A binder for this site on a putative metal-dependent hydrolase from Paenibacillus faces a mixed surface. Aromatic rings and methionine lie beside histidines and charged side chains, so covering the nonpolar parts risks cutting polar groups off from water without giving them new partners.

Target sequence: MEQLRFPNGKFVFEGMSTVQMEQWINEVEKLPGELRAAIEGLDDEQLDVPYRTGGWTARQIVHHLADANMNMFSRFKLALTESNPTIKPFNEERWVITADTLNASPVTSLLIIDGLHARTSLLLRSMERPDFEKQFYHPEKGSQMKLSSLLAYMAWHGRHHVSHILSLRERMEW

Starting design, a 72-residue minibinder: MSRIEKLLKNYSSEELKEFKEELESMDLEEVKEEMEEFKRAVEELKEGFNDSDFFFYFMLDDFFDDLIAEKE

Here is the predicted structure of the unmutated complex.
């Protein structure tokens, strides 16, 4: 887990090469399949086990990925269509405890993620290098972020949460 | 606790603005040293990080890269 989170502490800043950008886009594109594989065969009781003490359940992680990636997709669209737009932050700790996140079948969010990631990867592959230099403003963090960094975060974020589910399965021998 | 560690633990937009202004006044080698301290601080604190904290890390890393490029 720690290795996947921070293997060398250098996920983002070797420069935005064509090869690195393609790798991140591929990771975004593959997330729906990887997420399905990660929860394959888990029943409702298993889905509702936290990945660690004080952590989210596997069910919550699946729904969170849909919610987070929906927000990130919007941020790409805003920055591509407006000049340094201000985005609306979302409180993930509060989102992850709403009734839908706690109770819905993971299939509902897998369906969202299918459509979302198909459109997101198509959008990302259409972007040229100057497009990745476009930015949005995060009002709670008080700073801009480039779309290249948002792409890197999106790829890492998907790996990060899938790894939580995989670690749970390994620990529980499921 | 270093200033970077304090900022990561107890984020404040006012403190971030002050920190950015200090970084902008530094020479290239000083900025690189702060970037290394930033990465070390993240390694030490990451066990307590939520997604918002990691997002902030990616955002600051972006700022460091731009600033270093400007000074080179």
């Amino acid at each position: 887990m720690e290795q996947l989170r921070f293997p060398n502490g250098k996920f983002v800043f070797e420069g935005m090469s064509t090869v690195q950008m393609e790798q991140w886009i591929n990771e975004v594109e593959k997330l729906p399949g990887e997420l399905r594989a990660a929860i394959e065969g888990l029943d409702d009781e298993q889905l509702d086990v936290p990945y660690r003490t004080g952590g989210w359940t596997a069910r919550q992680i699946v729904h969170h990925l849909a919610d987070a990636n929906m927000n990130m997709f919007s941020r790409f669209k805003l920055a591509l269509t407006e000049s340094n737009p201000t985005i609306k932050p979302f409180n993930e700790e509060r989102w992850v405890i709403t009734a839908d996140t706690l109770n819905a079948s993971p299939v509902t969010s897998l369906l969202i993620i299918d459509g979302l990631h198909a459109r997101t990867s198509l959008l990302l592959r259409s972007m040229e290098r100057p497009d990745f230099e476009k930015q949005f403003y995060h009002p709670e963090k008080g700073s801009q972020m480039k779309l290249s960094s948002l792409l890197a975060y999106m790829a890492w974020h998907g790996r990060h949460h899938v790894s939580h589910i995989l670690s749970l399965r390994e620990r529980m021998e499921w | 606790m270093s200033r970077i560690e304090k900022l990561l633990k107890n984020y404040s937009s006012e403190e971030l603005k002050e920190f950015k202004e200090e970084l902008e006044s530094m020479d290239l080698e000083e900025v690189k040293e702060e970037m290394e301290e930033f990465k070390r601080a993240v390694e030490e604190l990451k066990e307590g990080f939520n997604d918002s904290d990691f997002f902030f890390y990616f955002m600051l890393d972006d700022f460091f890269d731009d600033l270093i490029a400007e000074k080179e």

Structures and outcomes alike were computed, so every verdict is a prediction rather than an assay result. Each trial made substitutions in the binder and was compared with the baseline, the best design up to that point.

## Trial 1: Positions 39, 42 and 52

Lys39Leu, Val42Tyr and Ser52Asn left the ranking about the same. In helix 3, Leu39 found the target's Leu4 and Arg5, while Tyr42 lost the valine's contact with target Phe6. Asn52 in helix 4 preserved the hydrogen bonds to target Glu92 and Lys141. The pose shifted, and gains may have offset losses. The baseline stayed.

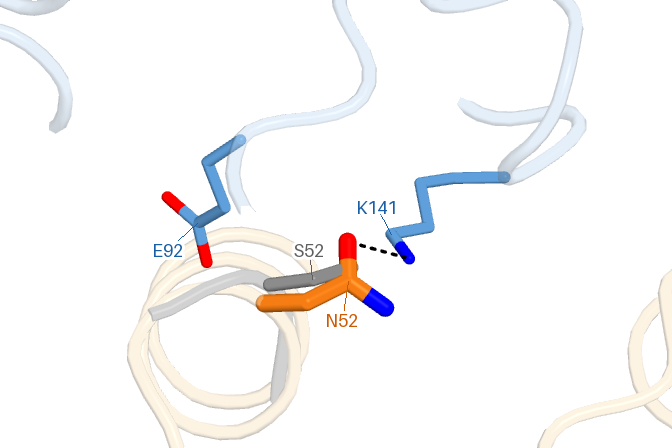
Ser52Asn near target Glu92 and Lys141, with the old side chain gray, the new one orange and target residues blue. Throughout, dashed lines are the polar contacts of just the one model drawn; the text goes by what most predictions agree on, which may be fewer bonds.

## Trial 2: Positions 43, 50 and 58

Glu43Met, Asn50Trp and Phe58Tyr ranked far worse, and the variant could not be placed reliably. Previously, Glu43 had rested on target Phe6, loop residue Asn50 had grazed Glu92 and Glu93, and Phe58 in helix 4 had packed against Ala152, Tyr153 and Trp156. A buried hydroxyl or a bulky tryptophan could have been costly, but the causes could not be separated.

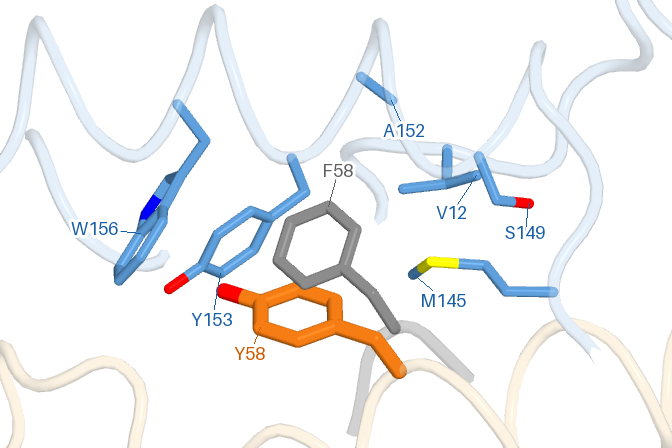
Phe58Tyr laid onto the earlier pose, near target Ala152, Tyr153 and Trp156.

## Trial 3: Positions 16 and 39

Leu16Arg with Lys39Ser scored below the baseline. In helix 2, Leu16 had only skimmed target Lys141 and Gly142, whereas Arg16 packed on Lys141 and hydrogen-bonded to the backbone of Glu140. Meanwhile, the binder's Tyr11 lost its hydrogen bonds to that stretch of backbone, suggesting that arginine displaced an existing partner. Ser39 made only glancing contact.

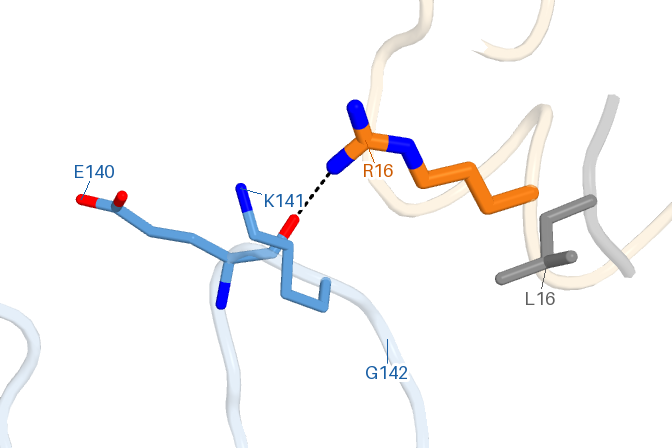
Leu16Arg beside target Glu140, Lys141 and Gly142.

## Trial 4: Positions 16 and 58

Computed binding went down with Leu16Met and Phe58Ala. Met16 was as peripheral as the leucine, but Ala58 no longer packed on target Ala152, Tyr153 and Trp156. The binder's Asp62 also lost its salt bridge to target Lys146. Removing the ring probably left a nonpolar hollow unfilled.

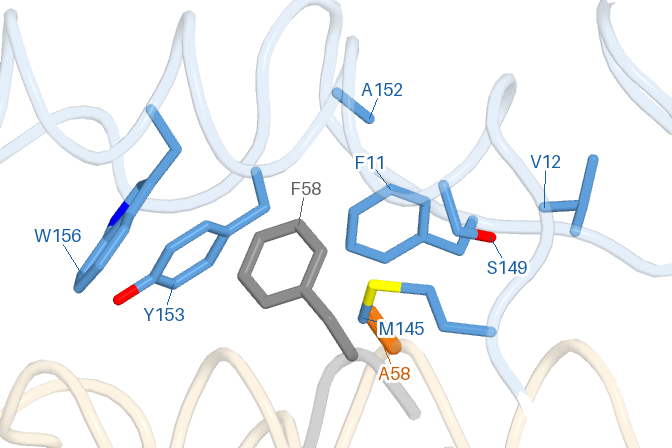
Phe58Ala with target Phe11, Met145, Ala152, Tyr153 and Trp156.

## Trial 5: Positions 20, 47 and 58

Lys20Ala, Glu47Gly and Phe58Tyr scored far below the baseline and yielded no trustworthy pose. Alanine could not supply Lys20's hydrogen bond to target Ser143. Glycine removed a charge near target Glu2 but may have loosened helix 3. Phe58Tyr was shared with trial 2, which cast suspicion on its hydroxyl without proving it responsible.

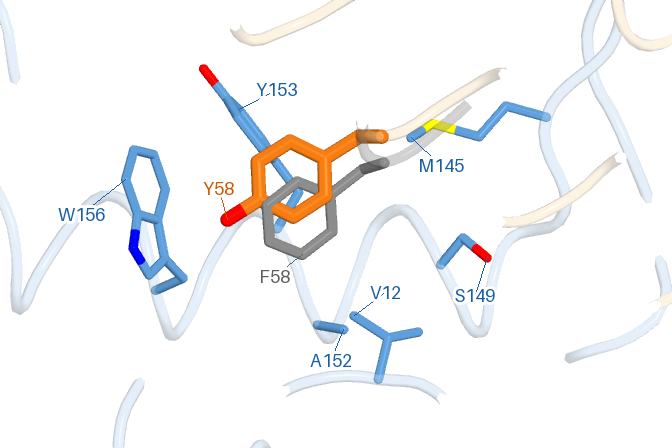
Phe58Tyr superimposed on the earlier pose, among target Met145, Ser149, Tyr153 and Trp156.

## Trial 6: Positions 54 and 58

Phe54Leu and Phe58Lys were predicted to destabilize the complex severely, leaving the binder's placement uncertain. Both helix 4 rings had packed on target Trp156, with Phe54 also reaching Phe6. Leucine offers less surface, and burying a lysine among aromatic rings probably carries a heavy cost in lost hydration.

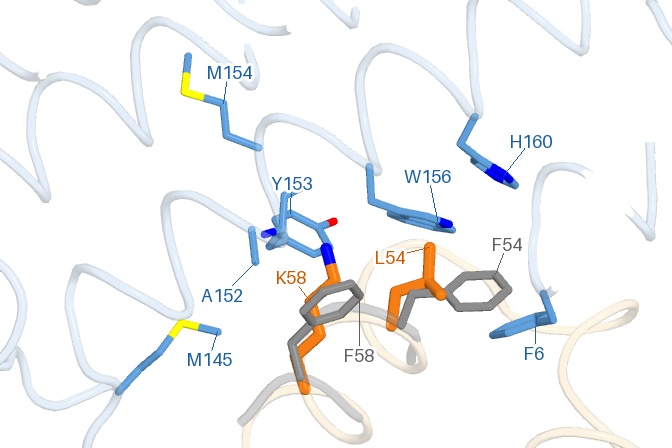
Phe58Lys and Phe54Leu laid onto the earlier pose, near target Phe6, Tyr153 and Trp156.

## Trial 7: Position 62

Asp62Gln ranked better and became the baseline. This helix 4 residue gave up its salt bridge and backbone-directed hydrogen bond to target Lys146, but still packed on Lys146 and Ser149 and hydrogen-bonded to the serine. The binder's Met59 gained contact with target Gln144. A neutral, longer side chain may be easier to bury here, as a salt bridge does not always repay the cost of stripping water from a charge.

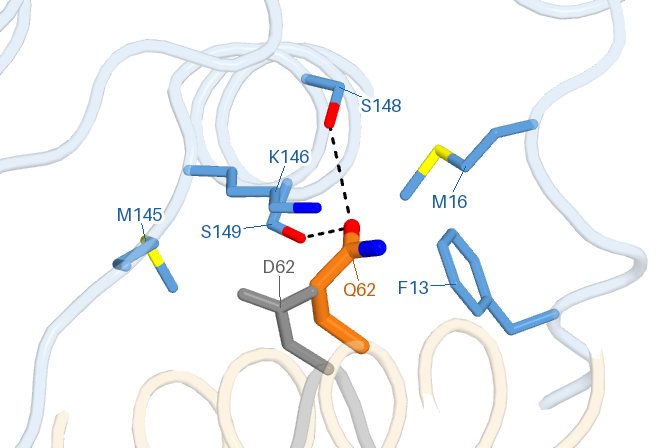
Asp62Gln alongside target Met145, Lys146 and Ser149.

## Trial 8: Positions 15 and 61

With Glu15Lys and Asp61Asn, computed binding went up, and both were carried forward. Position 15 in helix 2 had no lasting target contact either way, and Asn61 in helix 4 touched target Phe13 more lightly than the aspartate had. The contacts did not explain the gain, although reducing the binder's negative charge may have helped.

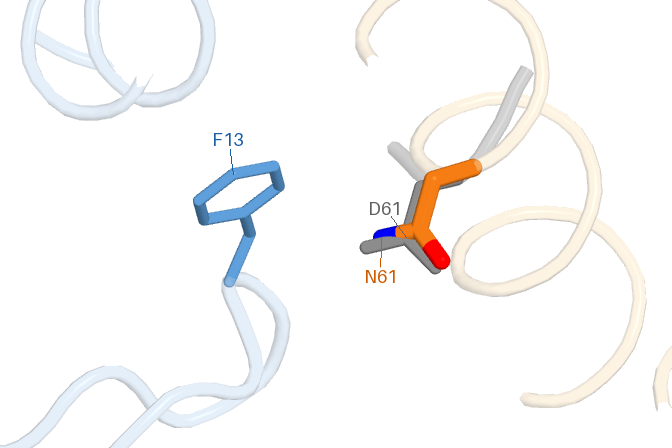
Asp61Asn next to target Phe13.

## Trial 9: Positions 46, 47 and 57

Lys46Ala, Glu47Asp and Tyr57Ala were predicted to stabilize the complex and entered the baseline together. None of the old residues had held a steady target contact in the preceding design. Now Ala46 packed on target Phe6, Asp47's backbone hydrogen-bonded to Arg5, and Ala57 brushed Phe13. The binder's Phe38 and Val42 also gained packing on Phe13 and Phe11, respectively. Shorter side chains may collectively have let helix 3 settle against this aromatic loop.

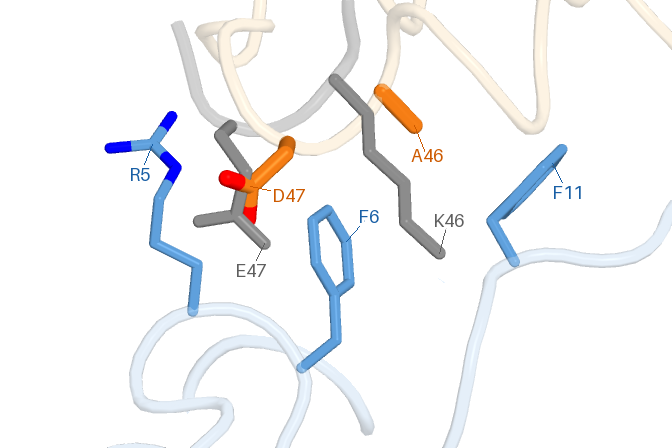
Glu47Asp and Lys46Ala facing target Arg5, Phe6 and Phe11.

## Trial 10: Positions 42 and 62

Val42Thr and Gln62Met scored level with the baseline, which was retained. Threonine, similar in shape to valine, kept the packing on target Phe11 and Phe13. Met62 still lay against Met145, Lys146 and Ser149, but lacked the hydrogen bonds that glutamine was by then making to Ser149 and the Lys146 backbone. Fit may matter more than those bonds at position 62.

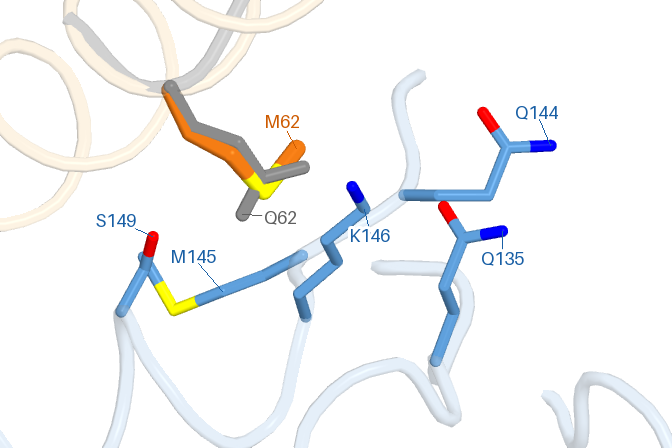
Gln62Met near target Met145, Lys146 and Ser149.

## Trial 11: Position 49

Phe49Ile ranked worse. Both versions of this loop residue made a backbone hydrogen bond to target Arg5, so the direct contact did not explain the drop. Elsewhere, the binder's Met59 lost target His138, and Tyr11 switched its hydrogen bond to the backbone of Lys141. The ring may have helped shape the loop leading into helix 4.

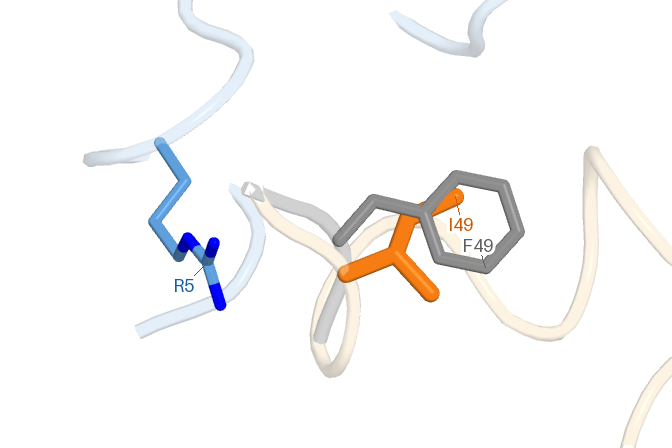
Phe49Ile beside target Arg5.

## Trial 12: Positions 11, 55 and 56

Tyr11His, Phe55Leu and Phe56Leu made little difference to computed binding and were not kept. His11 in the loop and Leu56 in helix 4 still packed on target Lys141, though Tyr11's hydrogen bond disappeared. Leu55 held Met145 and Tyr153 but lost Phe136, His138 and Leu150. The packing that remained was apparently sufficient.

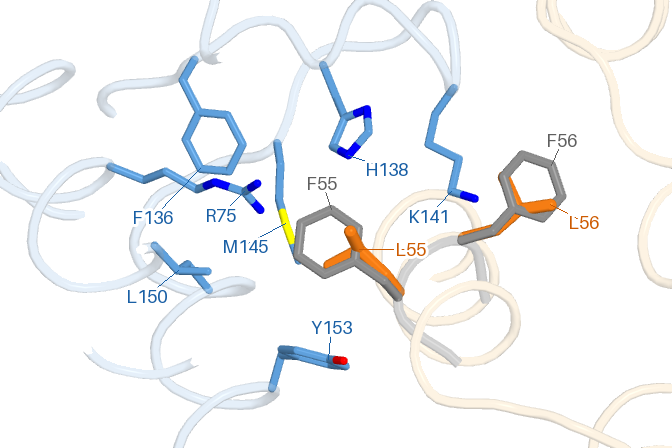
Phe55Leu and Phe56Leu with target Phe136, His138, Lys141, Met145, Leu150 and Tyr153.

## Trial 13: Positions 55 and 59

The ranking held roughly steady with Phe55Leu and Met59Ile, so the baseline stood. Leu55 again kept only target Met145 and Tyr153. Ile59 retained Lys141 and Met145 while giving up His138, Ser143 and Gln144. These helix 4 positions seemed to tolerate more compact nonpolar residues that still covered Met145.

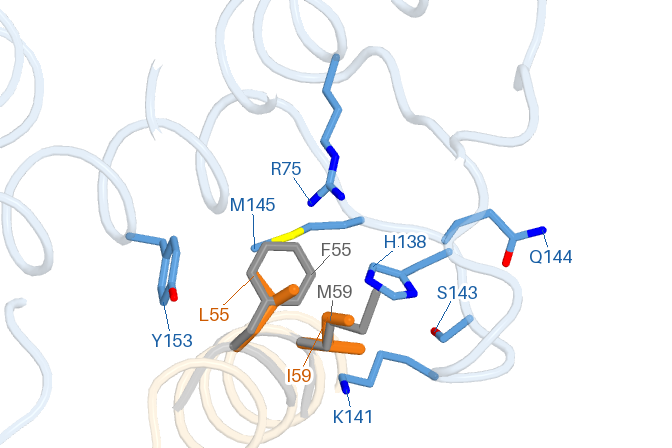
Phe55Leu and Met59Ile near target His138, Lys141, Met145 and Tyr153.

## Trial 14: Positions 55 and 58

Phe55Met with Phe58Gln was predicted to destabilize the complex. Met55 preserved the contacts with target Met145 and Tyr153, as leucine had. Gln58, however, left the ring's place against Phe11, Phe13, Ala152, Tyr153 and Trp156 for Val12, Met145 and Ser149. That loss of aromatic packing was the likelier cause.

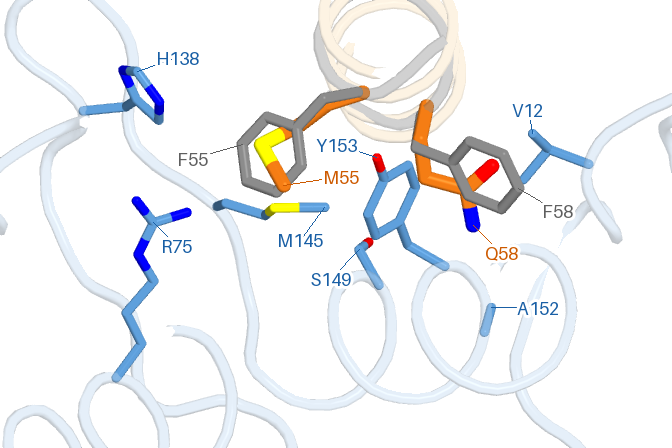
Phe58Gln and Phe55Met among target Val12, Met145, Ser149, Ala152 and Tyr153.

## Trial 15: Positions 55 and 58

Computed binding fell sharply with Phe55Tyr and Phe58Met. Tyr55 kept most of the phenylalanine's packing and added a hydrogen bond to target Arg75. Met58 touched Phe11 and Ser149 but missed Phe13, Ala152, Tyr153 and Trp156, and the binder's Phe54 and Asp47 lost their contacts with target Phe6 and Arg5. A flexible nonpolar chain may be a poor stand-in for the ring, although the new hydroxyl could also have disturbed the fit.

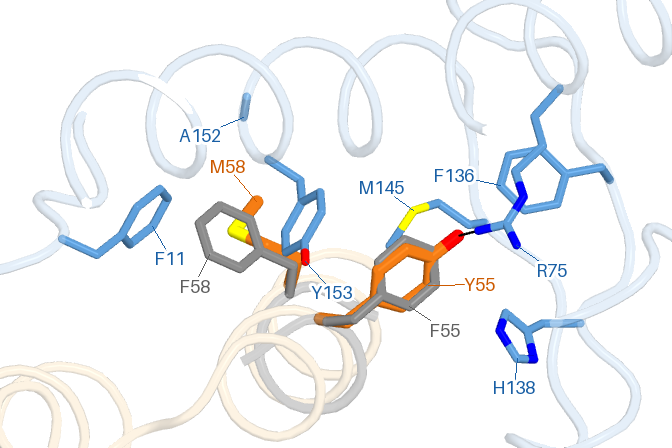
Phe55Tyr and Phe58Met with target Phe11, Arg75, Phe136, His138 and Tyr153.

## The resulting design

The best design came from trial 9 and carried Glu15Lys, Lys46Ala, Glu47Asp, Tyr57Ala, Asp61Asn and Asp62Gln. It ranked far better than the start, with a confidently predicted interface.

Final sequence: MSRIEKLLKNYSSEKLKEFKEELESMDLEEVKEEMEEFKRAVEELADGFNDSDFFFAFMLNQFFDDLIAEKE

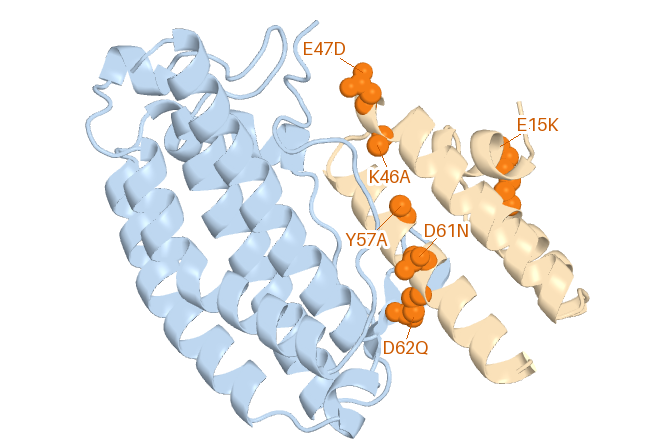
The final complex, with the target pale blue, the binder pale orange and side chains that differ from the start as orange spheres.

## What this target wants

The predictions favor a nonpolar face on helix 4, centered on Phe58 against target Phe11, Phe13, Ala152, Tyr153 and Trp156. Every variant replacing that ring ranked worse, though each also carried other substitutions. Phe54 extends the packing toward target Phe6, while binder positions 55 and 59 cover Met145 and appear to accept leucine and isoleucine, respectively.

Around this core, the predictions favor a neutral, fairly long side chain at 62, phenylalanine at 49, and the shorter combination of Ala46, Asp47 and Ala57. Lys15 and Asn61 helped as a pair. The binder's Asp51 hydrogen-bonds to target His64, His157 and His161, and its Asp66 forms a salt bridge with Lys146, but neither was tested.

The changes to avoid are shrinking position 58 or making it polar, charged or flexible, putting isoleucine at 49, and possibly putting arginine at 16. An added hydrogen bond is unlikely to be worthwhile if it comes at the expense of the central aromatic packing.